# Side-chain changes in a minibinder against a mycobacterial DUF5703 family protein

An exposed β-strand edge offers backbone hydrogen bonds, but a binder that pairs with it must also accommodate the side chains around it. On this DUF5703 family protein from Mycobacterium, those include leucines and valine, which favor burial, close to arginines, which need water or polar partners. The problem for this 84-residue minibinder is to satisfy both kinds of chemistry in a small space.

Target sequence: MSDEYEWVPLRLPPEVTRLSASTRLSIEAEYRGWELTRVRLYTDGSRRVLLRRKKSRLDDQRPDQPQL

Starting binder: MEEYEEEYELEDVGPFLKGAEPLARLRVRKGNIIEITVFYRKDKKGKPTYYIMVLRKEPDAYDFDFYKANTLKELKEIIRKILQ

A model of the two together, with the target as the first chain:
């Protein structure tokens, strides 16, 4: 009853550039409805990112539909 | 020795804040919280949204928590809970 959100942690290693990470996250936010809730930026340049998205409540529909 | 004065661009912490206008920045000393910043952005239909970024300093990281409020009442309540 309390899980209205999907939560996804992401780990971005230092090799991932800021531009590449920003572009990827923008696509996920705009196209798939993900929201940014937490970022931890480590001194070595790596990032841990926590995203959330409201679950779609549609007749037990599986989220694994192939090409939406 | 290097000094870190200008470290974090908003793009470093995520694209969701790109284009948001800072309304207020609070220097805070509560636990490891060092700053709370409130941002304002309107969507395409002109509907306002507030974002609250809470910055915490840890020994080897900066930790950013983000909260979203759709009204001033929600914004006030979120800040109150953070600072209680």

All structures and binding effects here come from predictions of the complex, not from measurement.

In the starting model, binder strand 4 and the preceding loop pair with the target backbone at T37, V39, L41 and T43. Binder E58, D63 and D65 form salt bridges with the target's R38/R40 pair. From binder helix 1, P15 and F16 cover a largely nonpolar patch around target L25 and L36. This design is the first running best, and each variant is built on, and compared with, the running best of the moment.

## D12L

In the D12L variant, the binder's predicted hold on the target is stronger. The original aspartate, in helix 1, forms salt bridges with target R18 and R47. Leucine gives these up and packs against target A21, L25 and V39. The arginines find other partners: binder Y8 rests on R18, while binder E9 pairs with R47 and also touches target L41.

The likely benefit is that nonpolar surface is covered while both arginines stay engaged. D12L is carried forward.

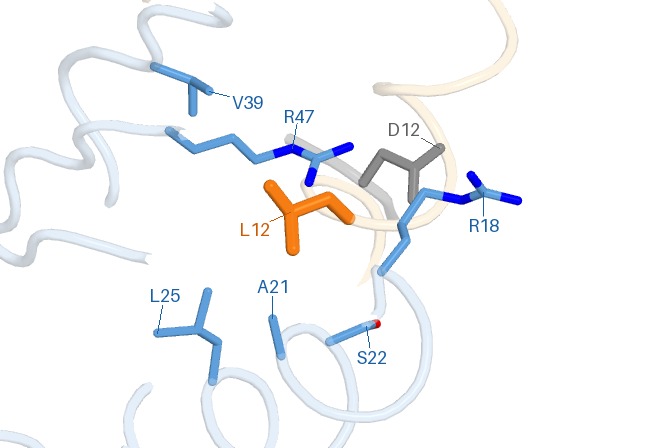
D12L, with the old binder overlaid on the new pose, showing the old side chain in gray, the new in orange, and target R18, A21, S22, L25, V39 and R47 in blue. Dashes in these pictures mark polar contacts in a single prediction; a bond that most other predictions lack is treated as absent in the text.

## E3L

The computed outcome of E3L is no real change in binding to the target. Binder position 3 lies in the N-terminal loop, where neither side chain makes a lasting target contact. Elsewhere, binder E58 loses its salt bridge to target R40 at no evident cost. The running best stays.

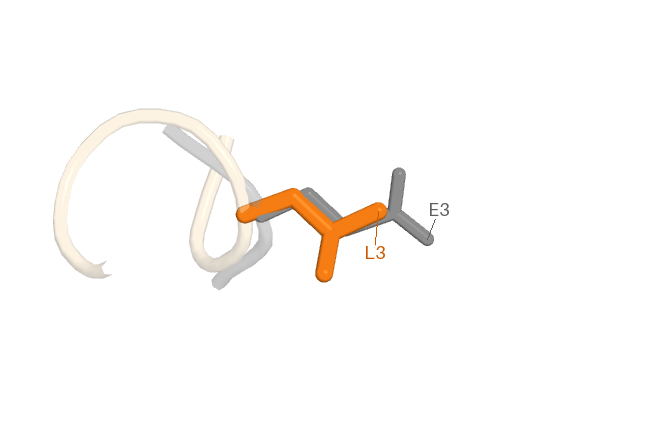
E3L, with no target residue near enough to draw.

## E5Q

Once E5Q is introduced, the binder is predicted to be neither tighter nor weaker. Glutamate and glutamine at this helix 1 position both lie against target L41, which suggests that the contact depends on their similar shape more than on charge. The change is not kept.

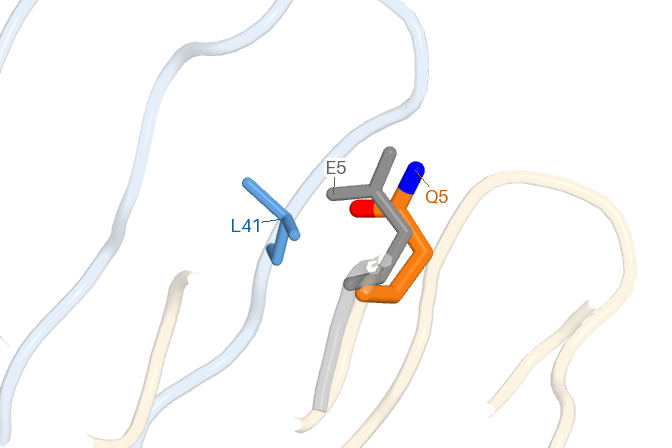
E5Q beside target L41.

## L12N

The L12N variant's modelled grip on the target is looser than before. Asparagine hydrogen-bonds to target R47 but gives up leucine's packing against target A21, L25 and V39. Binder Y8 also leaves target R18, and binder E9 leaves target L41 and R47. A polar contact appears to be poor compensation for uncovering this nonpolar patch, and the binder keeps L12.

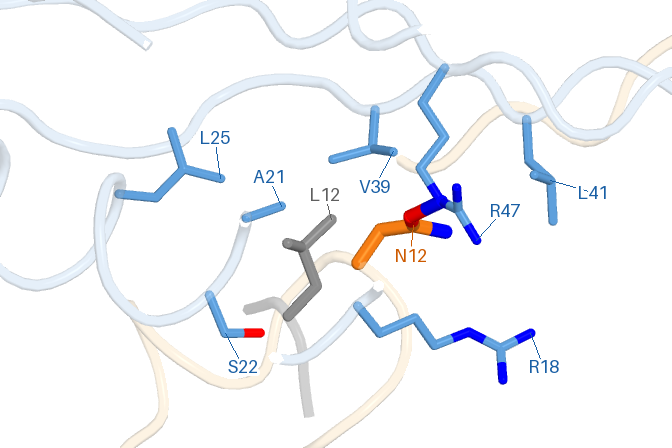
L12N among target R18, A21, S22, L25, V39, L41 and R47.

## E3L+V13A+G14K

In the E3L+V13A+G14K variant, the binder's hold on the target is predicted to be stronger. In helix 1, V13 packs against target L36, which the shorter alanine only grazes. Binder positions 3 and 14 have no persistent target contact before or after. Binder Y8 gains packing against target R47, while binder F66 loses contact with target R38.

These contacts do not clearly explain the gain. Alanine and lysine favor helices more than valine and glycine do, so a steadier helix 1 is possible. E3L has no clear effect alone, and no single change can be credited. All three are carried forward.

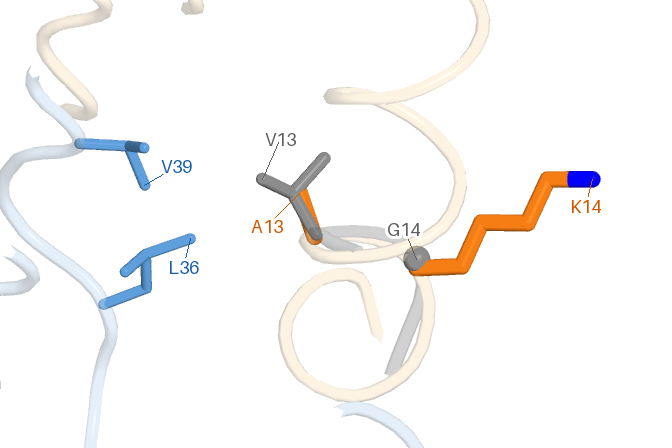
V13A and G14K, with target L36 and V39.

## A13R

The predicted outcome of A13R is a large loss of binding to the target. Alanine's light touch on target L36 disappears, arginine finds no stable partner, and the binder shifts its pose. Binder E7 and E11 now form salt bridges with target R47, and E7 meets target L41. However, binder Y8 comes off target R18 and R47, and binder E9 comes off L41.

A long, charged side chain probably fits poorly beside this nonpolar surface and displaces helix 1. The running best retains A13.

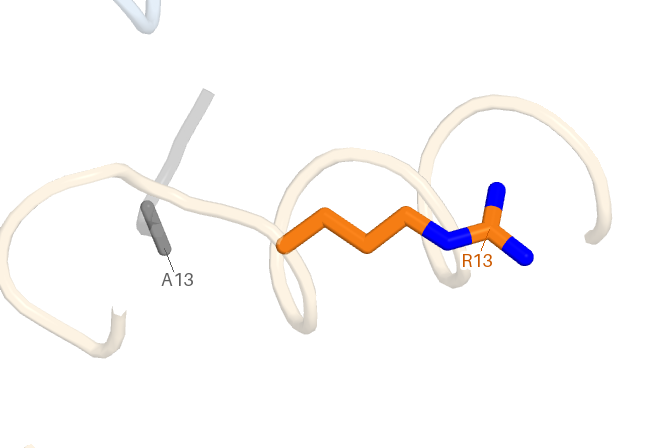
A13R, with the old binder overlaid on the new pose and no target residue within drawing range.

## A61M

Once A61M is introduced, the binder's expected affinity is about the same. Methionine at this strand 4 position lies against target R40 and Y42, as alanine does, so the extra length reaches no new partner. Binder D63 also loses its salt bridge to R40. The change is set aside.

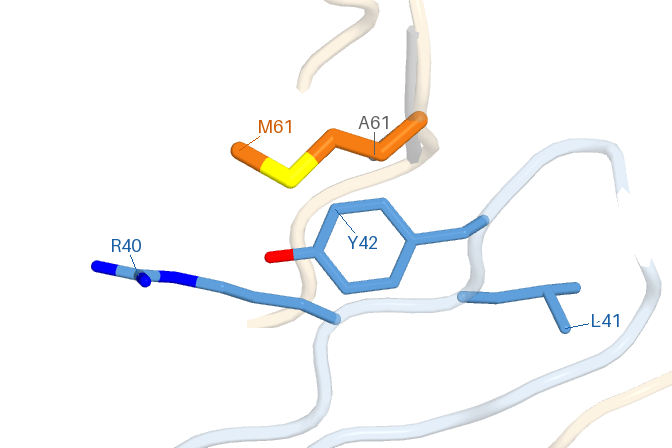
A61M beside target R40, L41 and Y42.

## Y62I

The Y62I variant's computed grip on the target is no tighter or looser than before. This strand 4 residue pairs with target L41 through its backbone, which isoleucine can do as well as tyrosine. Binder L12 picks up packing against target V39, without a clear benefit. The binder keeps Y62.

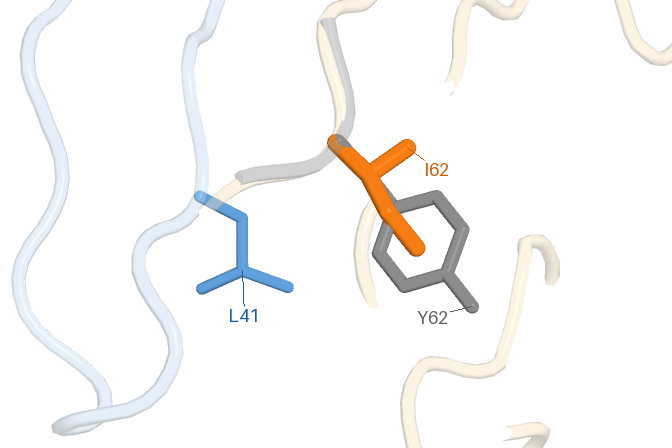
Y62I opposite target L41.

## E9W+L12Q+F66Y

In the E9W+L12Q+F66Y variant, the binder's modelled hold on the target is weaker. Tryptophan loses E9's packing against target L41 and R47, along with the R47 salt bridge, and finds no lasting replacement. Glutamine trades leucine's contacts with target A21, S22 and L25 for packing against V39 and a hydrogen bond to R47. On strand 4, tyrosine preserves F66's contacts with target L36 and T37, including the backbone hydrogen bond.

The resemblance to L12N makes L12Q a plausible cause, although this variant does not isolate it. None of the changes is kept.

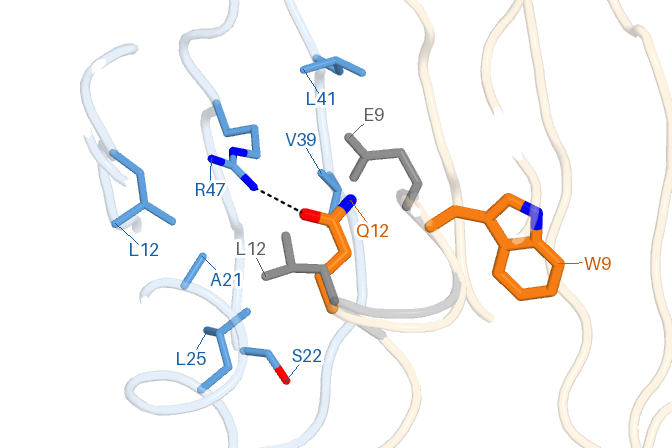
Binder changes L12Q and E9W, with the target's L12, A21, S22, L25, V39, L41 and R47.

## F64Y

The outcome of F64Y is no real change in predicted binding. Both strand 4 residues pack against target V39 and pair with its backbone, so the added hydroxyl seems merely tolerated. Binder Y8 exchanges packing against target R47 for a backbone hydrogen bond with target R18. The running best is unchanged.

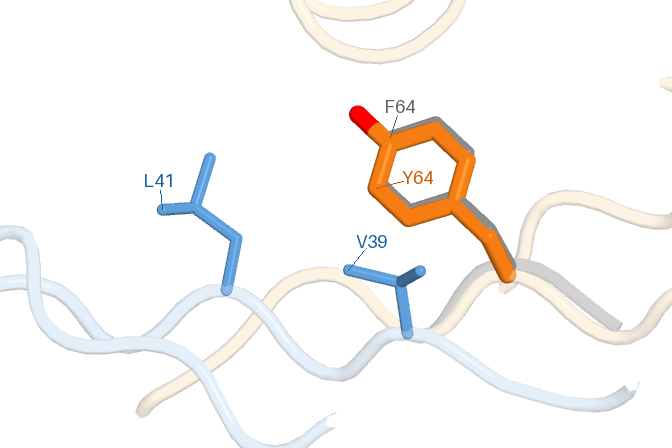
F64Y near target V39 and L41.

## D65E

Once D65E is introduced, the design is computed to bind about as tightly as before. Aspartate on strand 4 forms a salt bridge with target R38, whereas the longer glutamate only brushes target T37 and R38. Keeping the charge does not preserve the pairing, but this bridge apparently contributes little. The binder retains D65.

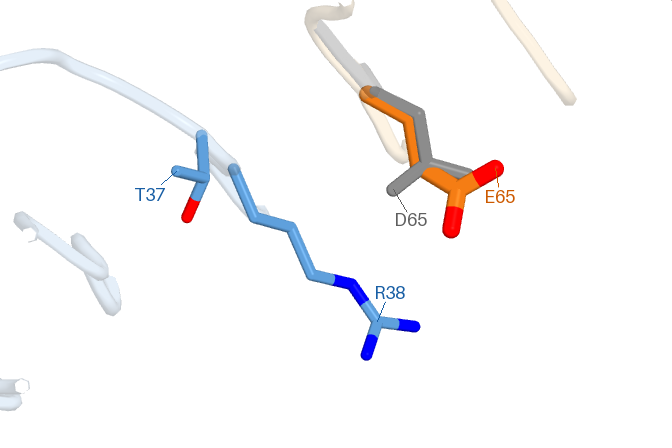
D65E beside target T37 and R38.

## D60N

The D60N variant's predicted grip on the target matches that of the running best. In the loop before strand 4, asparagine maintains the backbone hydrogen bond to target T43, which needs no side-chain charge. Binder Y8 loses its packing against target R47 with no clear penalty. The change is not adopted.

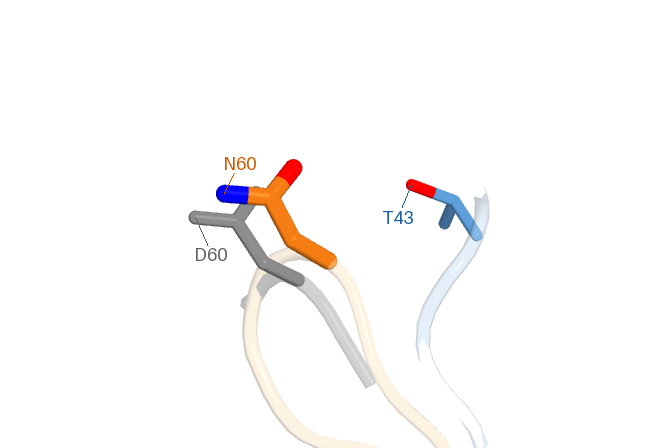
D60N next to target T43.

## D60T

In the D60T variant, the binder's expected hold on the target is unchanged. The β-branched threonine also keeps the backbone link to target T43. Aspartate, asparagine and threonine perform alike, suggesting that the main chain does the work here. Binder D60 stays.

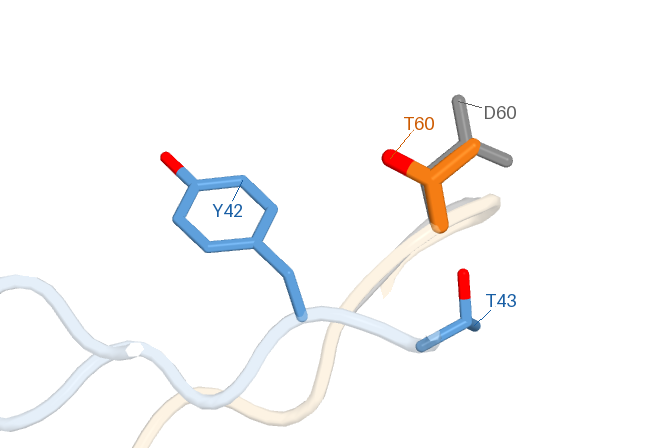
D60T with target Y42 and T43.

## E9A+E58I+F64P

The modelled outcome of E9A+E58I+F64P is no real change in binding to the target. Alanine gives up E9's contacts with target R47 and only skims target L41. On strand 3, isoleucine packs against target R40, which E58 hardly reaches. Proline retains packing and a backbone hydrogen bond with target V39, although it has no amide hydrogen to donate and generally suits strands poorly.

Elsewhere, binder E11 gains a salt bridge to target R18, and binder P15 and F66 gain packing against target L25 and R38, respectively. The neutral total could conceal opposing effects. The combination is not carried forward.

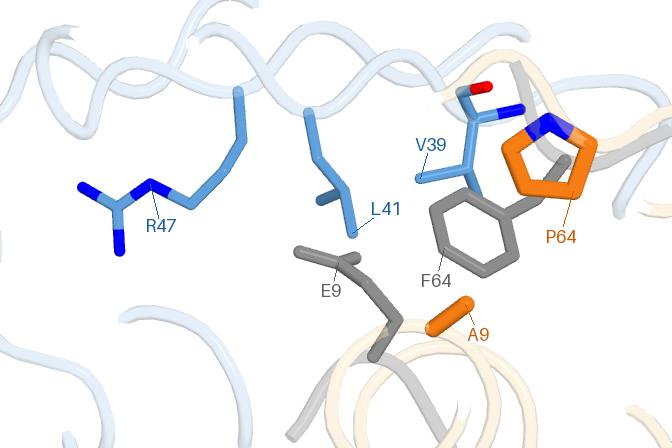
F64P and E9A, with target V39, L41 and R47.

## E9K

Once E9K is introduced, the binder becomes neither tighter nor weaker in the prediction. Lysine has no settled target contact, so glutamate's packing against target L41 and R47 and its R47 salt bridge are lost. Binder E7 now pairs with target R18, and binder F66 reaches target V39. Either these contacts compensate or the glutamate offers little net benefit. The running best stays.

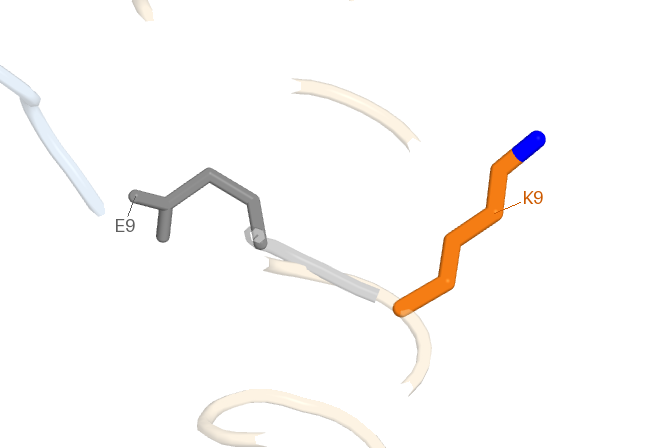
E9K, with the old binder overlaid on the new pose and no target residue close enough to show.

## A13I

The A13I variant's grip on the target is computed to be no tighter or looser than before. Isoleucine restores fuller packing against target L36. Binder F66 adds contacts with target R38 and V39, while binder Y8 loses its packing against target R47. Since a larger nonpolar residue fits, the A13R penalty more likely reflects arginine's charge or reach than a strict need for a small residue. The binder keeps A13.

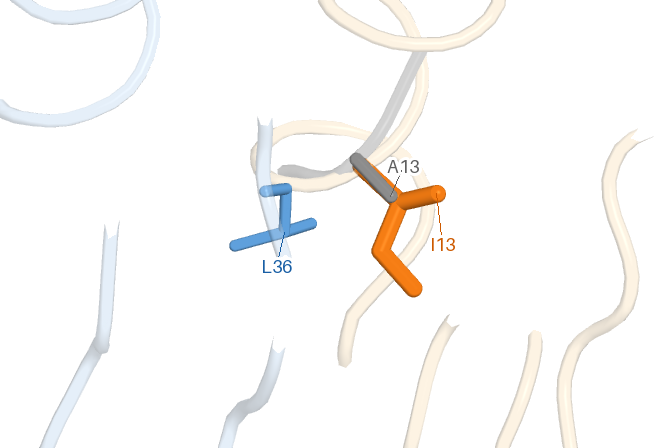
A13I beside target L36.

## D63W

In the D63W variant, the binder's predicted hold on the target is weaker. Aspartate on strand 4 both touches target R40 and forms a salt bridge with it. Tryptophan lies against target R38 and R40 but cannot balance their charge.

An acid probably suits this arginine-rich face better. The same bridge disappears harmlessly in A61M, however, so the cost may come from removing the nearby negative charge altogether or from adding a bulky ring. Binder D63 is retained.

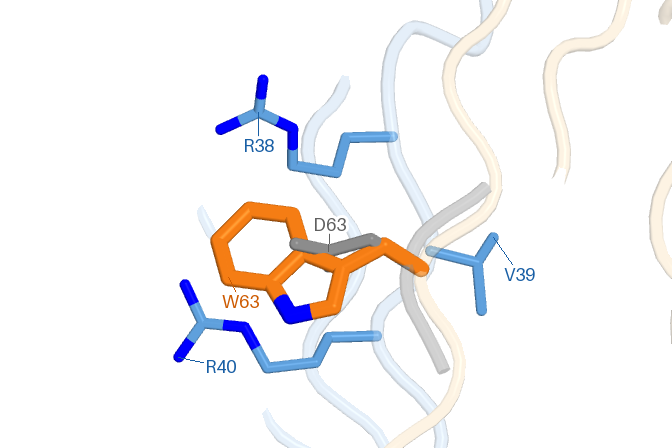
D63W opposite target R38, V39 and R40.

## E9A

The predicted outcome of E9A alone is a large gain in binding to the target. Glutamate's packing against target L41 and R47 and its R47 salt bridge give way to faint contacts with target V39 and L41. The gains appear elsewhere: binder E11 forms a salt bridge with target R18 and a hydrogen bond with target S22, and binder F64 packs against L41.

A small, helix-favoring residue may let its neighbors settle more closely onto the target. Removing the acid seems insufficient, since E9K brings no gain. The result also suggests that E58I, F64P or both offset alanine's benefit in the earlier combination. E9A is kept.

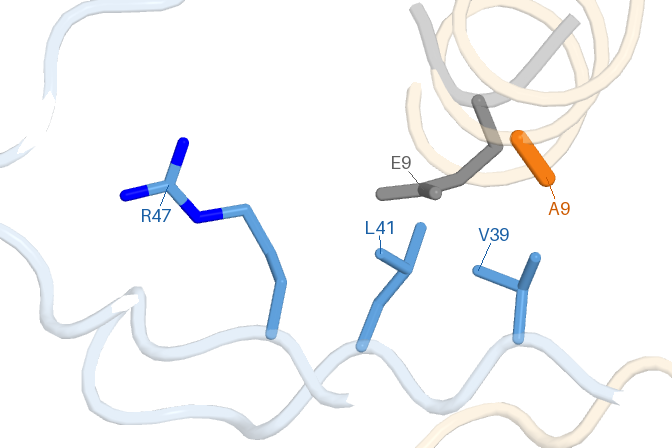
E9A with target V39, L41 and R47.

## The resulting design

The overall best design is E3L+E9A+D12L+V13A+G14K. Its interface is modelled with confidence, and it is predicted to bind far better than the starting design.

Final binder: MELYEEEYALELAKPFLKGAEPLARLRVRKGNIIEITVFYRKDKKGKPTYYIMVLRKEPDAYDFDFYKANTLKELKEIIRKILQ

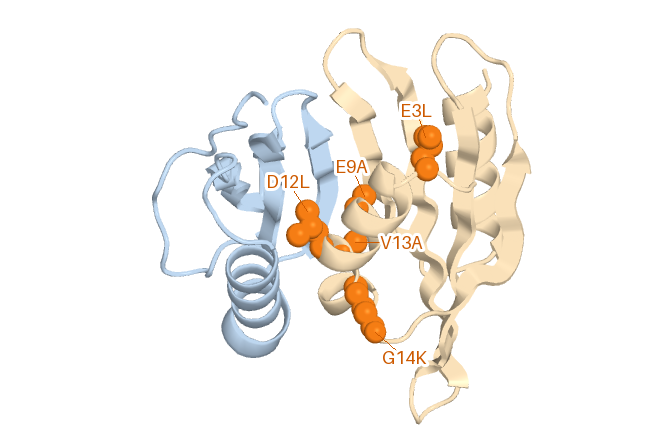
The whole final complex, with the target in pale blue, the binder in pale orange, and side chains that differ from the start as orange spheres.

## What this target wants from a binder

The predictions favor a helix that presents nonpolar side chains to the target's nonpolar patch. Binder L12 covers target L25, and binder F16, never varied here, contacts target L25, A29, W34, E35, L36 and L51. Alanine is the best residue tried at binder position 9, and position 13 accepts alanine or isoleucine. Around this core, binder Y4, Y8 and E11 engage target R18, with Y8 also reaching target R47 and E11 reaching target S22.

They also favor keeping the strand pairing, in which binder positions 60, 62, 64 and 66 hydrogen-bond to the backbone of target T43, L41, V39 and T37. Positions 60 and 62 tolerate the substitutions tried, while the rings of F64 and F66 add packing. Binder D63 and D65 face the target's R38/R40 pair, with the evidence for an acid strongest at 63.

The changes to avoid, on these predictions, are polar or acidic residues at binder position 12, arginine at 13 and tryptophan at 63. A salt bridge alone is weak grounds for keeping a residue, since D12L and E9A both give up such pairing and improve predicted binding.